Q: The target is UDP-N-acetylglucosamine pyrophosphorylase from Clostridia: MVHELTVYKLGKLLNELSSQYDVNLLVKRKLSGGFITITGEVNVDYIPTDKKTLKGNNIIGLKVKNNSGEIDLKITGIKDTLFKVEVAPTKFKEVSIGGLSIDKIQESKDECKVRVDEDLIFTVSAPSEVVEKLI

The starting binder is a nanobody, numbered sequentially: EVKLVESGGGLVQPGGSLRLSCAASGRTFSIRAMGWYRQTPGKQRDLVAGININGGTRYGDSVKGRFTISRDNTKNTVYLQMNSLKPEDTAVYYCAASSRNSVRPSNVAYWGQGTQVTVSS

Computed backbone of the complex, before any changes:
């Protein structure tokens, strides 16, 4: 399901998710000459405290930790701009057992993905229905 | 090093209320979440409630709607307001602190010494 959230609402959502569940980020960004991929466990550092998107209160601060270290990532809101947020169950392929191969897409009941615009994918250890209720 | 000190436990009748406090001292700048666990003899510690520095909260299923966690950032103190207490809430209540956004068991870095809560007529 697709939602449109202010930076305030997005920060509140990510903070609640990280307080209750395991949240991991995947970012893939194209640069000249290649891609940068950032993955890791999310710790929400700070969020906007005012519903209005104002300079100085328009940034979500994230720390993303993996085996290579910890990276600061910032999500910045702009006045009157909304983030497109899509919540969907994590999908996986069924693995064959006993020599029978079934190449069927399945939906997880325990995990979902929260996509923010095109390039931020949060994996959350909760059903998509649970995450939808927090929006 | 962080030290957690609980207070506010005691004896109360069923249906009554108590308010627990936990004050953190020492190198508290790294604490990002605080909360409460409880334990009865012979059992594992169970999550009661947690709160992070951005106000995110979590409650155990058995206490939702009856208990409220809150935080005073200026004093590095968390509170647990316990209403509509039941005999099954009888336990030692432990304060917990984490450098992560949650006080999940794997994330707890510091524990208090505990305070007894007894709900009995």
């Amino acid at each position: 399901m697709v939602h449109e959230l202010t930076v305030y609402k997005l920060g509140k959502l990510l903070n609640e998710l990280s307080s209750q569940y395991d949240v991991n980020l995947l970012v893939k960004r194209k640069l000249s000459g290649g891609f940068i991929t950032i993955t890791g466990e999310v710790n929400v550092d700070y969020i906007p405290t005012d519903k209005k998107t104002l300079k100085g209160n328009n940034i979500i601060g994230l720390k993303v930790k993996n085996n290579s270290g910890e990276i600061d990532l910032k999500i910045t809101g702009i006045k009157d701009t909304l983030f497109k947020v899509e919540v969907a169950p994590t999908k996986f392929k069924e693995v064959s057992i006993g020599g029978l191969s079934i190449d069927k897409i399945q939906e997880s009941k325990d995990e979902c993905k929260v996509r923010v615009d095109e390039d931020l994918i949060f994996t959350v250890s909760a059903p998509s229905e649970v995450v939808e209720k927090l929006i | 090093e962080v030290k957690l000190v609980e207070s506010g436990g005691g004896l109360v009748q069923p249906g009554g209320s108590l308010r627990l406090s936990c004050a953190a001292s020492g190198r508290t700048f790294s604490i990002r979440a605080m909360g409460w666990y409880r334990q009865t003899p012979g059992k594992q510690r169970d999550l009661v409630a947690g709160i992070n520095i951005n106000g995110g909260t979590r409650y155990g299923d058995s206490v939702k709607g009856r208990f409220t966690i809150s935080r005073d950032n200026t004093k590095n103190t968390v509170y647990l307001q316990m209403n509509s207490l039941k005999p099954e809430d009888t336990a030692v209540y432990y304060c917990a602190a984490s450098s992560r956004n949650s006080v999940r068991p794997s994330n707890v870095a510091y524990w208090g010494q505990g305070t007894q809560v007894t709900v009995s007529s």

A: All structures and binding outcomes here are predictions from modelled complexes, not measurements.

Q: Round one changes the binder by N54S and N101S. Which way does binding move?

A: Sharply downward, in the prediction. Binder N54 in CDR2 originally rests against target N15 and I47, while N101 in CDR3 hydrogen-bonds to target N43 and V44. The variant has no reliable pose, perhaps because serine is too short for these sites. The start remains the current lead.

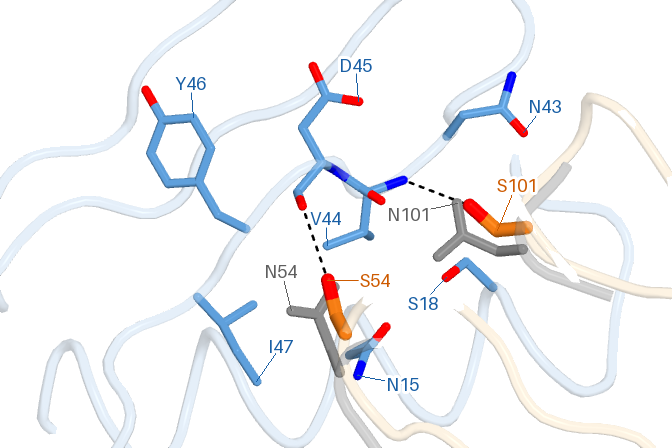
N54S and N101S near target N15, N43, V44 and I47, with old side chains gray, new ones orange and target residues blue. In every panel, a dashed line is a polar contact in that particular model; some don't hold up in repeat predictions, and the text doesn't count them.

Q: Is binding worse or better with R58N and S99E?

A: Better, as modelled, so this becomes the current lead. Binder position 58 touches target Q20 before and after, and 99 still only grazes target N43, so these contacts don't explain the gain. Elsewhere, binder N54 adds a hydrogen bond to target N15, and binder R104 settles against target Y21.

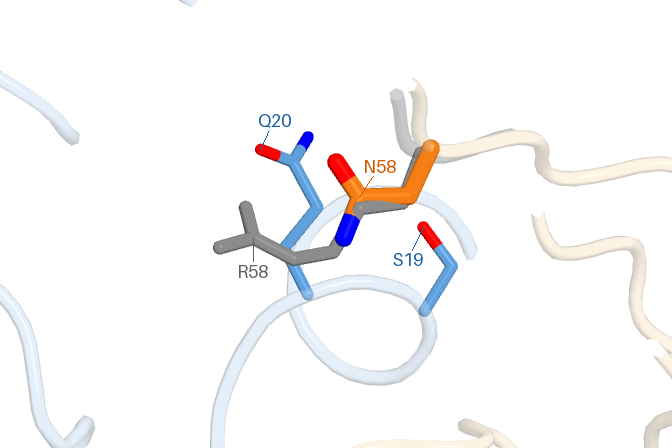
R58N beside target S19 and Q20.

Q: What are R32N and N58I likely to do to binding?

A: They are predicted to enhance it, and both carry forward. In CDR1, binder R32 forms a salt bridge with target D45 but sits near the positive target K63. Asparagine instead hydrogen-bonds to the target's V44 backbone, possibly relieving repulsion. Binder I58 keeps the contact with target Q20.

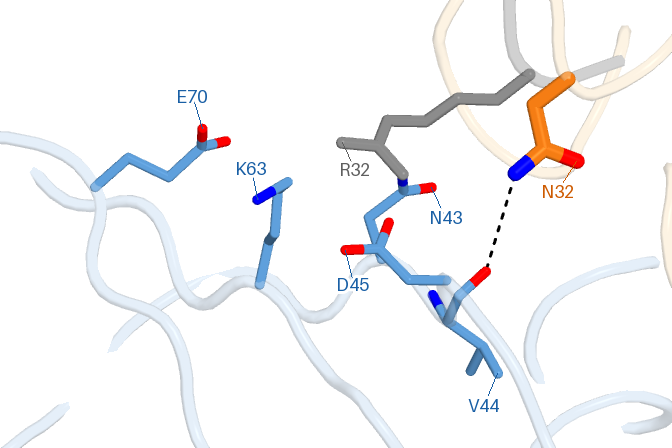
R32N among target N43, V44, D45 and K63.

Q: In which direction do N52Y and R104W take binding?

A: Far downward, by prediction, with no dependable pose. In the current lead, binder N52 in CDR2 hydrogen-bonds to target N15. Binder R104 in CDR3 pairs with target D22 and bonds to the target backbone at S18, S19 and Y21. Bulky, uncharged rings probably cannot reproduce that network.

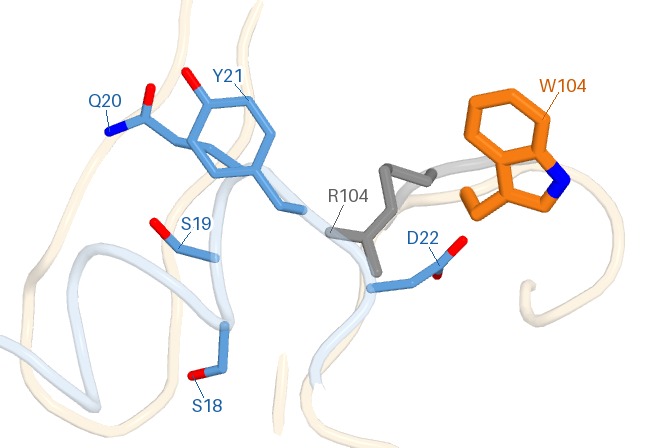
R104W laid onto the earlier pose, beside target S18 through D22.

Q: Is binding worse or better with N101E and R104F?

A: Much worse, as computed, and the binder cannot be placed with confidence. Binder N101 fits against target S18, N43 and V44, where a longer, charged glutamate may be unwelcome. Phenylalanine also lacks the charge that pairs binder R104 with target D22. Either could be responsible.

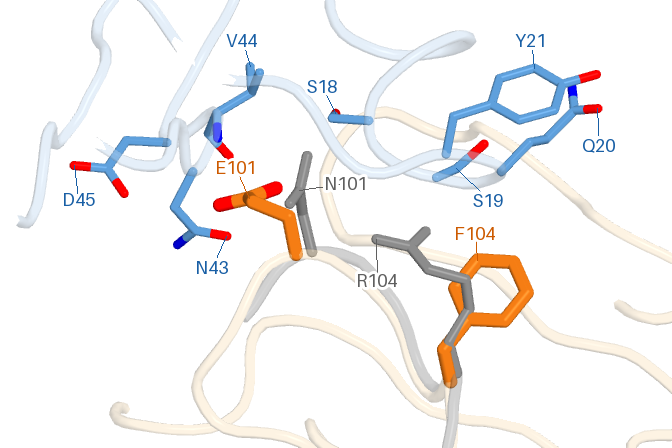
N101E and R104F laid onto the earlier pose, near target S18, Y21, N43 and V44.

Q: What should N52S and E99L do?

A: They are expected to diminish binding greatly, and no convincing pose emerges. Serine may fall short of target N15, the partner of binder N52. Binder E99 only brushes target N43, though leucine could affect the CDR3 loop itself.

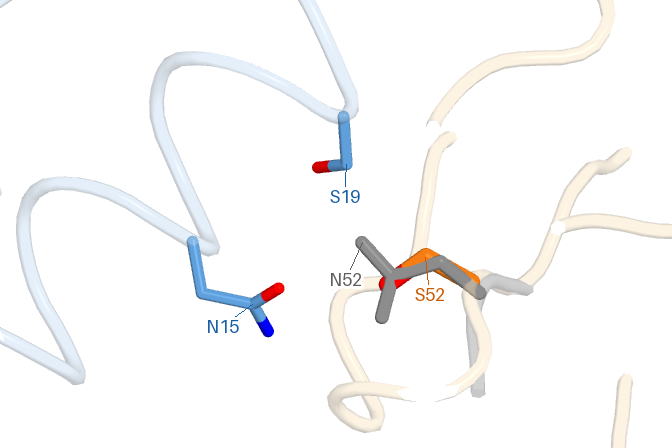
N52S laid onto the earlier pose, beside target N15 and S19.

Q: Round seven is S102N alone. Which way does binding go?

A: Upward: predicted binding improves, making this the current lead. Binder S102 in CDR3 hydrogen-bonds to the backbone of target S19. Asparagine still lies against that residue, but bonds to target D22 and the backbone of target S18 and Y21. Its longer amide seems to suit the exposed backbone where the helix ends. Binder R100 also gains a salt bridge to target D22.

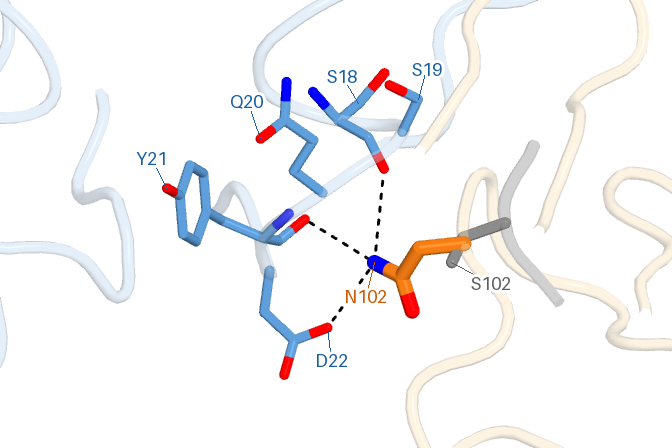
S102N beside target S18 through D22.

Q: Worse or better with G56S and I58Y?

A: Far worse in the prediction. Binder G56 in CDR2 hardly meets the target, whereas serine touches target N15 and hydrogen-bonds to target S19. Tyrosine keeps the contact with target Q20. However, binder N54 and N101 lose their packing against target I47 and V44, respectively, suggesting that added bulk unseats more useful contacts.

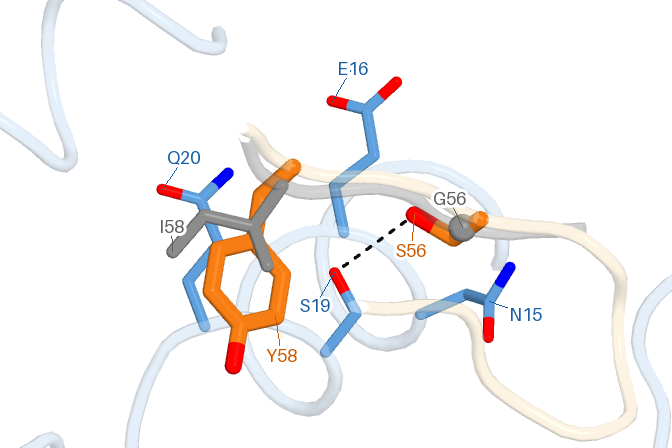
G56S and I58Y near target N15, S19 and Q20.

Q: What is I58N likely to do?

A: Likely nothing: predicted binding is about the same, and the current lead keeps I58. Either side chain rests against target Q20. This hints that R32N mattered more in round three, although the surrounding sequence now differs.

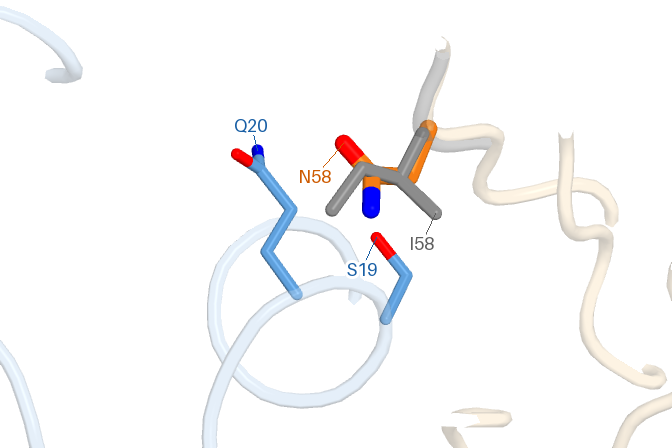
I58N beside target S19 and Q20.

Q: Which way does binding shift with N101V and N107K?

A: Steeply downward, as modelled. Valine keeps a backbone bond to target N43 but loses the hydrogen bonds binder N101 makes to target S18 and V44. At binder 107 in CDR3, a hydrogen bond to target D22 gives way to salt bridges with target D22 and E41. Binder R100 loses its own bridge to target D22, so lysine may compete with it.

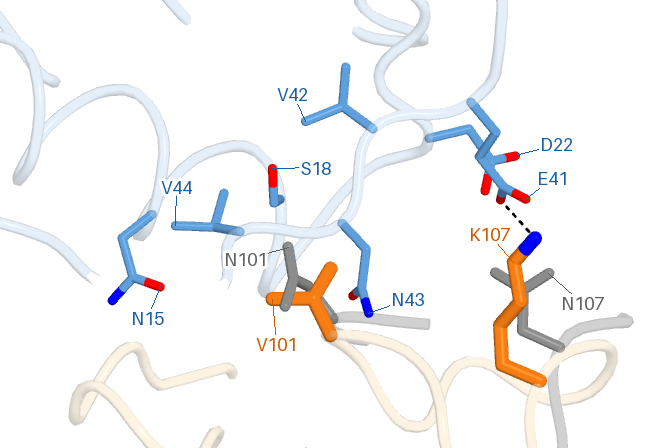
N101V and N107K near target S18, D22, E41, N43 and V44.

Q: Is binding worse or better with N32R and N54F?

A: Much worse, by prediction. Binder N32 now scarcely reaches the target, and arginine restores the salt bridge to target D45. Phenylalanine spreads over target N15 and V44 through I47, but forfeits binder N54's hydrogen bonds to target N15 and V44. The broader contact apparently cannot offset the pair's costs.

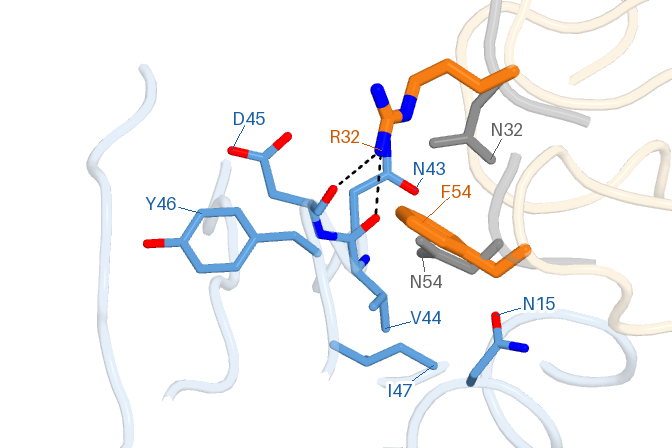
N32R and N54F near target N15 and N43 through I47.

Q: What are N101Y and N102M likely to do?

A: They are predicted to weaken binding severely, leaving no trustworthy pose. These binder asparagines link target N43 and V44 with target S18, Y21 and D22 through hydrogen bonds. Larger, more hydrophobic side chains probably fit that polar space poorly.

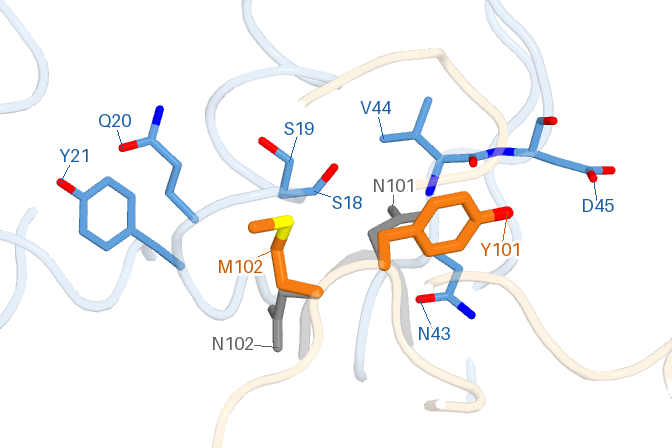
N101Y and N102M laid onto the earlier pose, near target S18, Y21, N43 and V44.

Q: Where do N32Q and N101D send binding?

A: Far downward in the model. The pose shifts, and neither new residue holds a steady contact. Binder N32 is marginal to begin with, whereas N101 bonds to target S18, N43 and V44. Aspartate has a similar shape, but its charged side chain cannot donate a hydrogen bond, which may explain the loss.

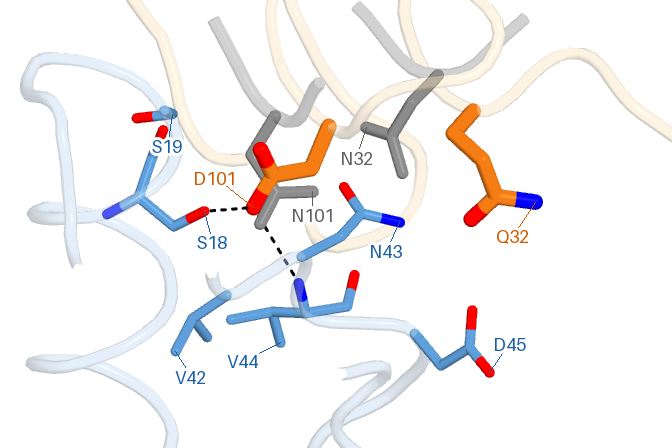
N32Q and N101D near target S18 and V42 through D45.

Q: Worse or better with R100G and N107R?

A: Predicted binding is far worse. Binder R100 forms salt bridges with target D22 and E41 and bonds to the backbone of target V23 and V42, while glycine merely skims target N43. Binder R107 bridges to those same acids, replacing asparagine's hydrogen bond to target D22, but relocating the charge seems a poor substitute.

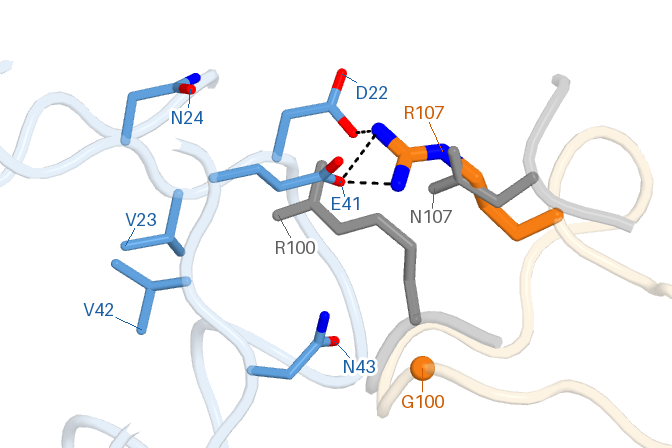
R100G and N107R near target D22, V23, E41 and V42.

Q: What is the likely effect of E99L and N107F?

A: A large drop in expected binding, with no reliable placement. In the current lead, the backbone of binder E99 bonds to target N43, and binder N107 bonds to target D22. Phenylalanine's ring cannot replace the latter bond. Leucine retains a backbone, so its part is unclear.

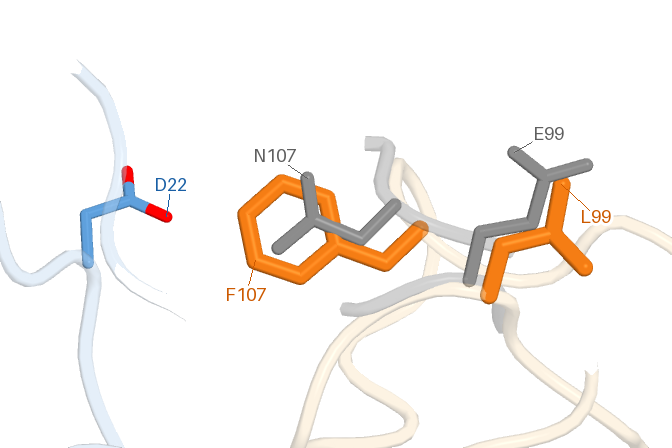
E99L and N107F with target D22.

Q: Which direction does binding take with N52D and G56Q?

A: Strongly downward, as computed, and the pose is uncertain. Binder N52 bonds to the side chain and backbone of target N15, which may require its amide. Glutamine may also crowd target N15 and S19, which binder G56 only just touches.

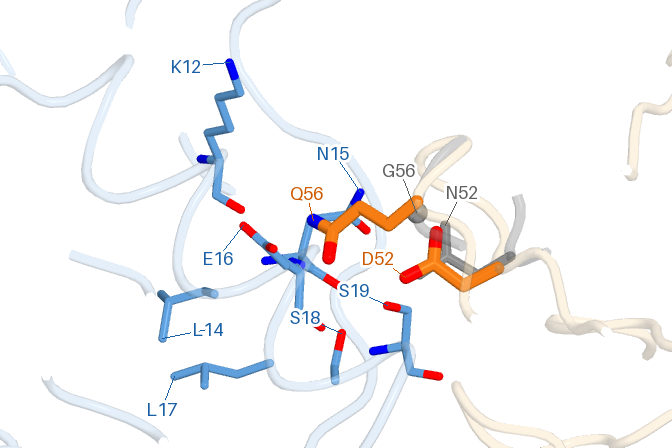
N52D and G56Q laid onto the earlier pose, near target N15, E16 and S19.

Q: Which design ranks best overall?

A: The current lead from round seven, carrying R32N, R58I, S99E and S102N relative to the start. It is predicted to bind far better, with a confidently modelled interface.

Its sequence is: EVKLVESGGGLVQPGGSLRLSCAASGRTFSINAMGWYRQTPGKQRDLVAGININGGTIYGDSVKGRFTISRDNTKNTVYLQMNSLKPEDTAVYYCAASERNNVRPSNVAYWGQGTQVTVSS

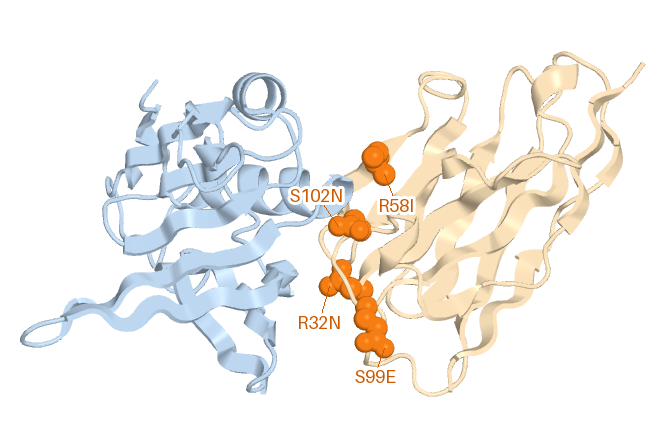
The whole final complex, target pale blue and binder pale orange, with side chains that differ from the start as orange spheres.

Q: What does this target want from a binder?

A: The predictions favor well-placed hydrogen bonds, many to the target's backbone. In CDR2, that means asparagines at 52 and 54, facing target N15. In CDR3, it means asparagine at 101, between target S18 and the strand at N43 and V44, and at 102, the only individually isolated improvement. Binder arginines at 100 and 104, with asparagine at 107, complement the target's acidic patch around D22 and E41.

Binder position 58 accepts isoleucine or asparagine, while 32 seems to prefer asparagine and 56 glycine. The predictions disfavor replacing the asparagines at 52, 54, 101 and 102 with hydrophobic, acidic or shorter residues, putting aromatics at 104, or adding positive charge at 107. Those warnings come mostly from paired changes, so each position's share remains an inference.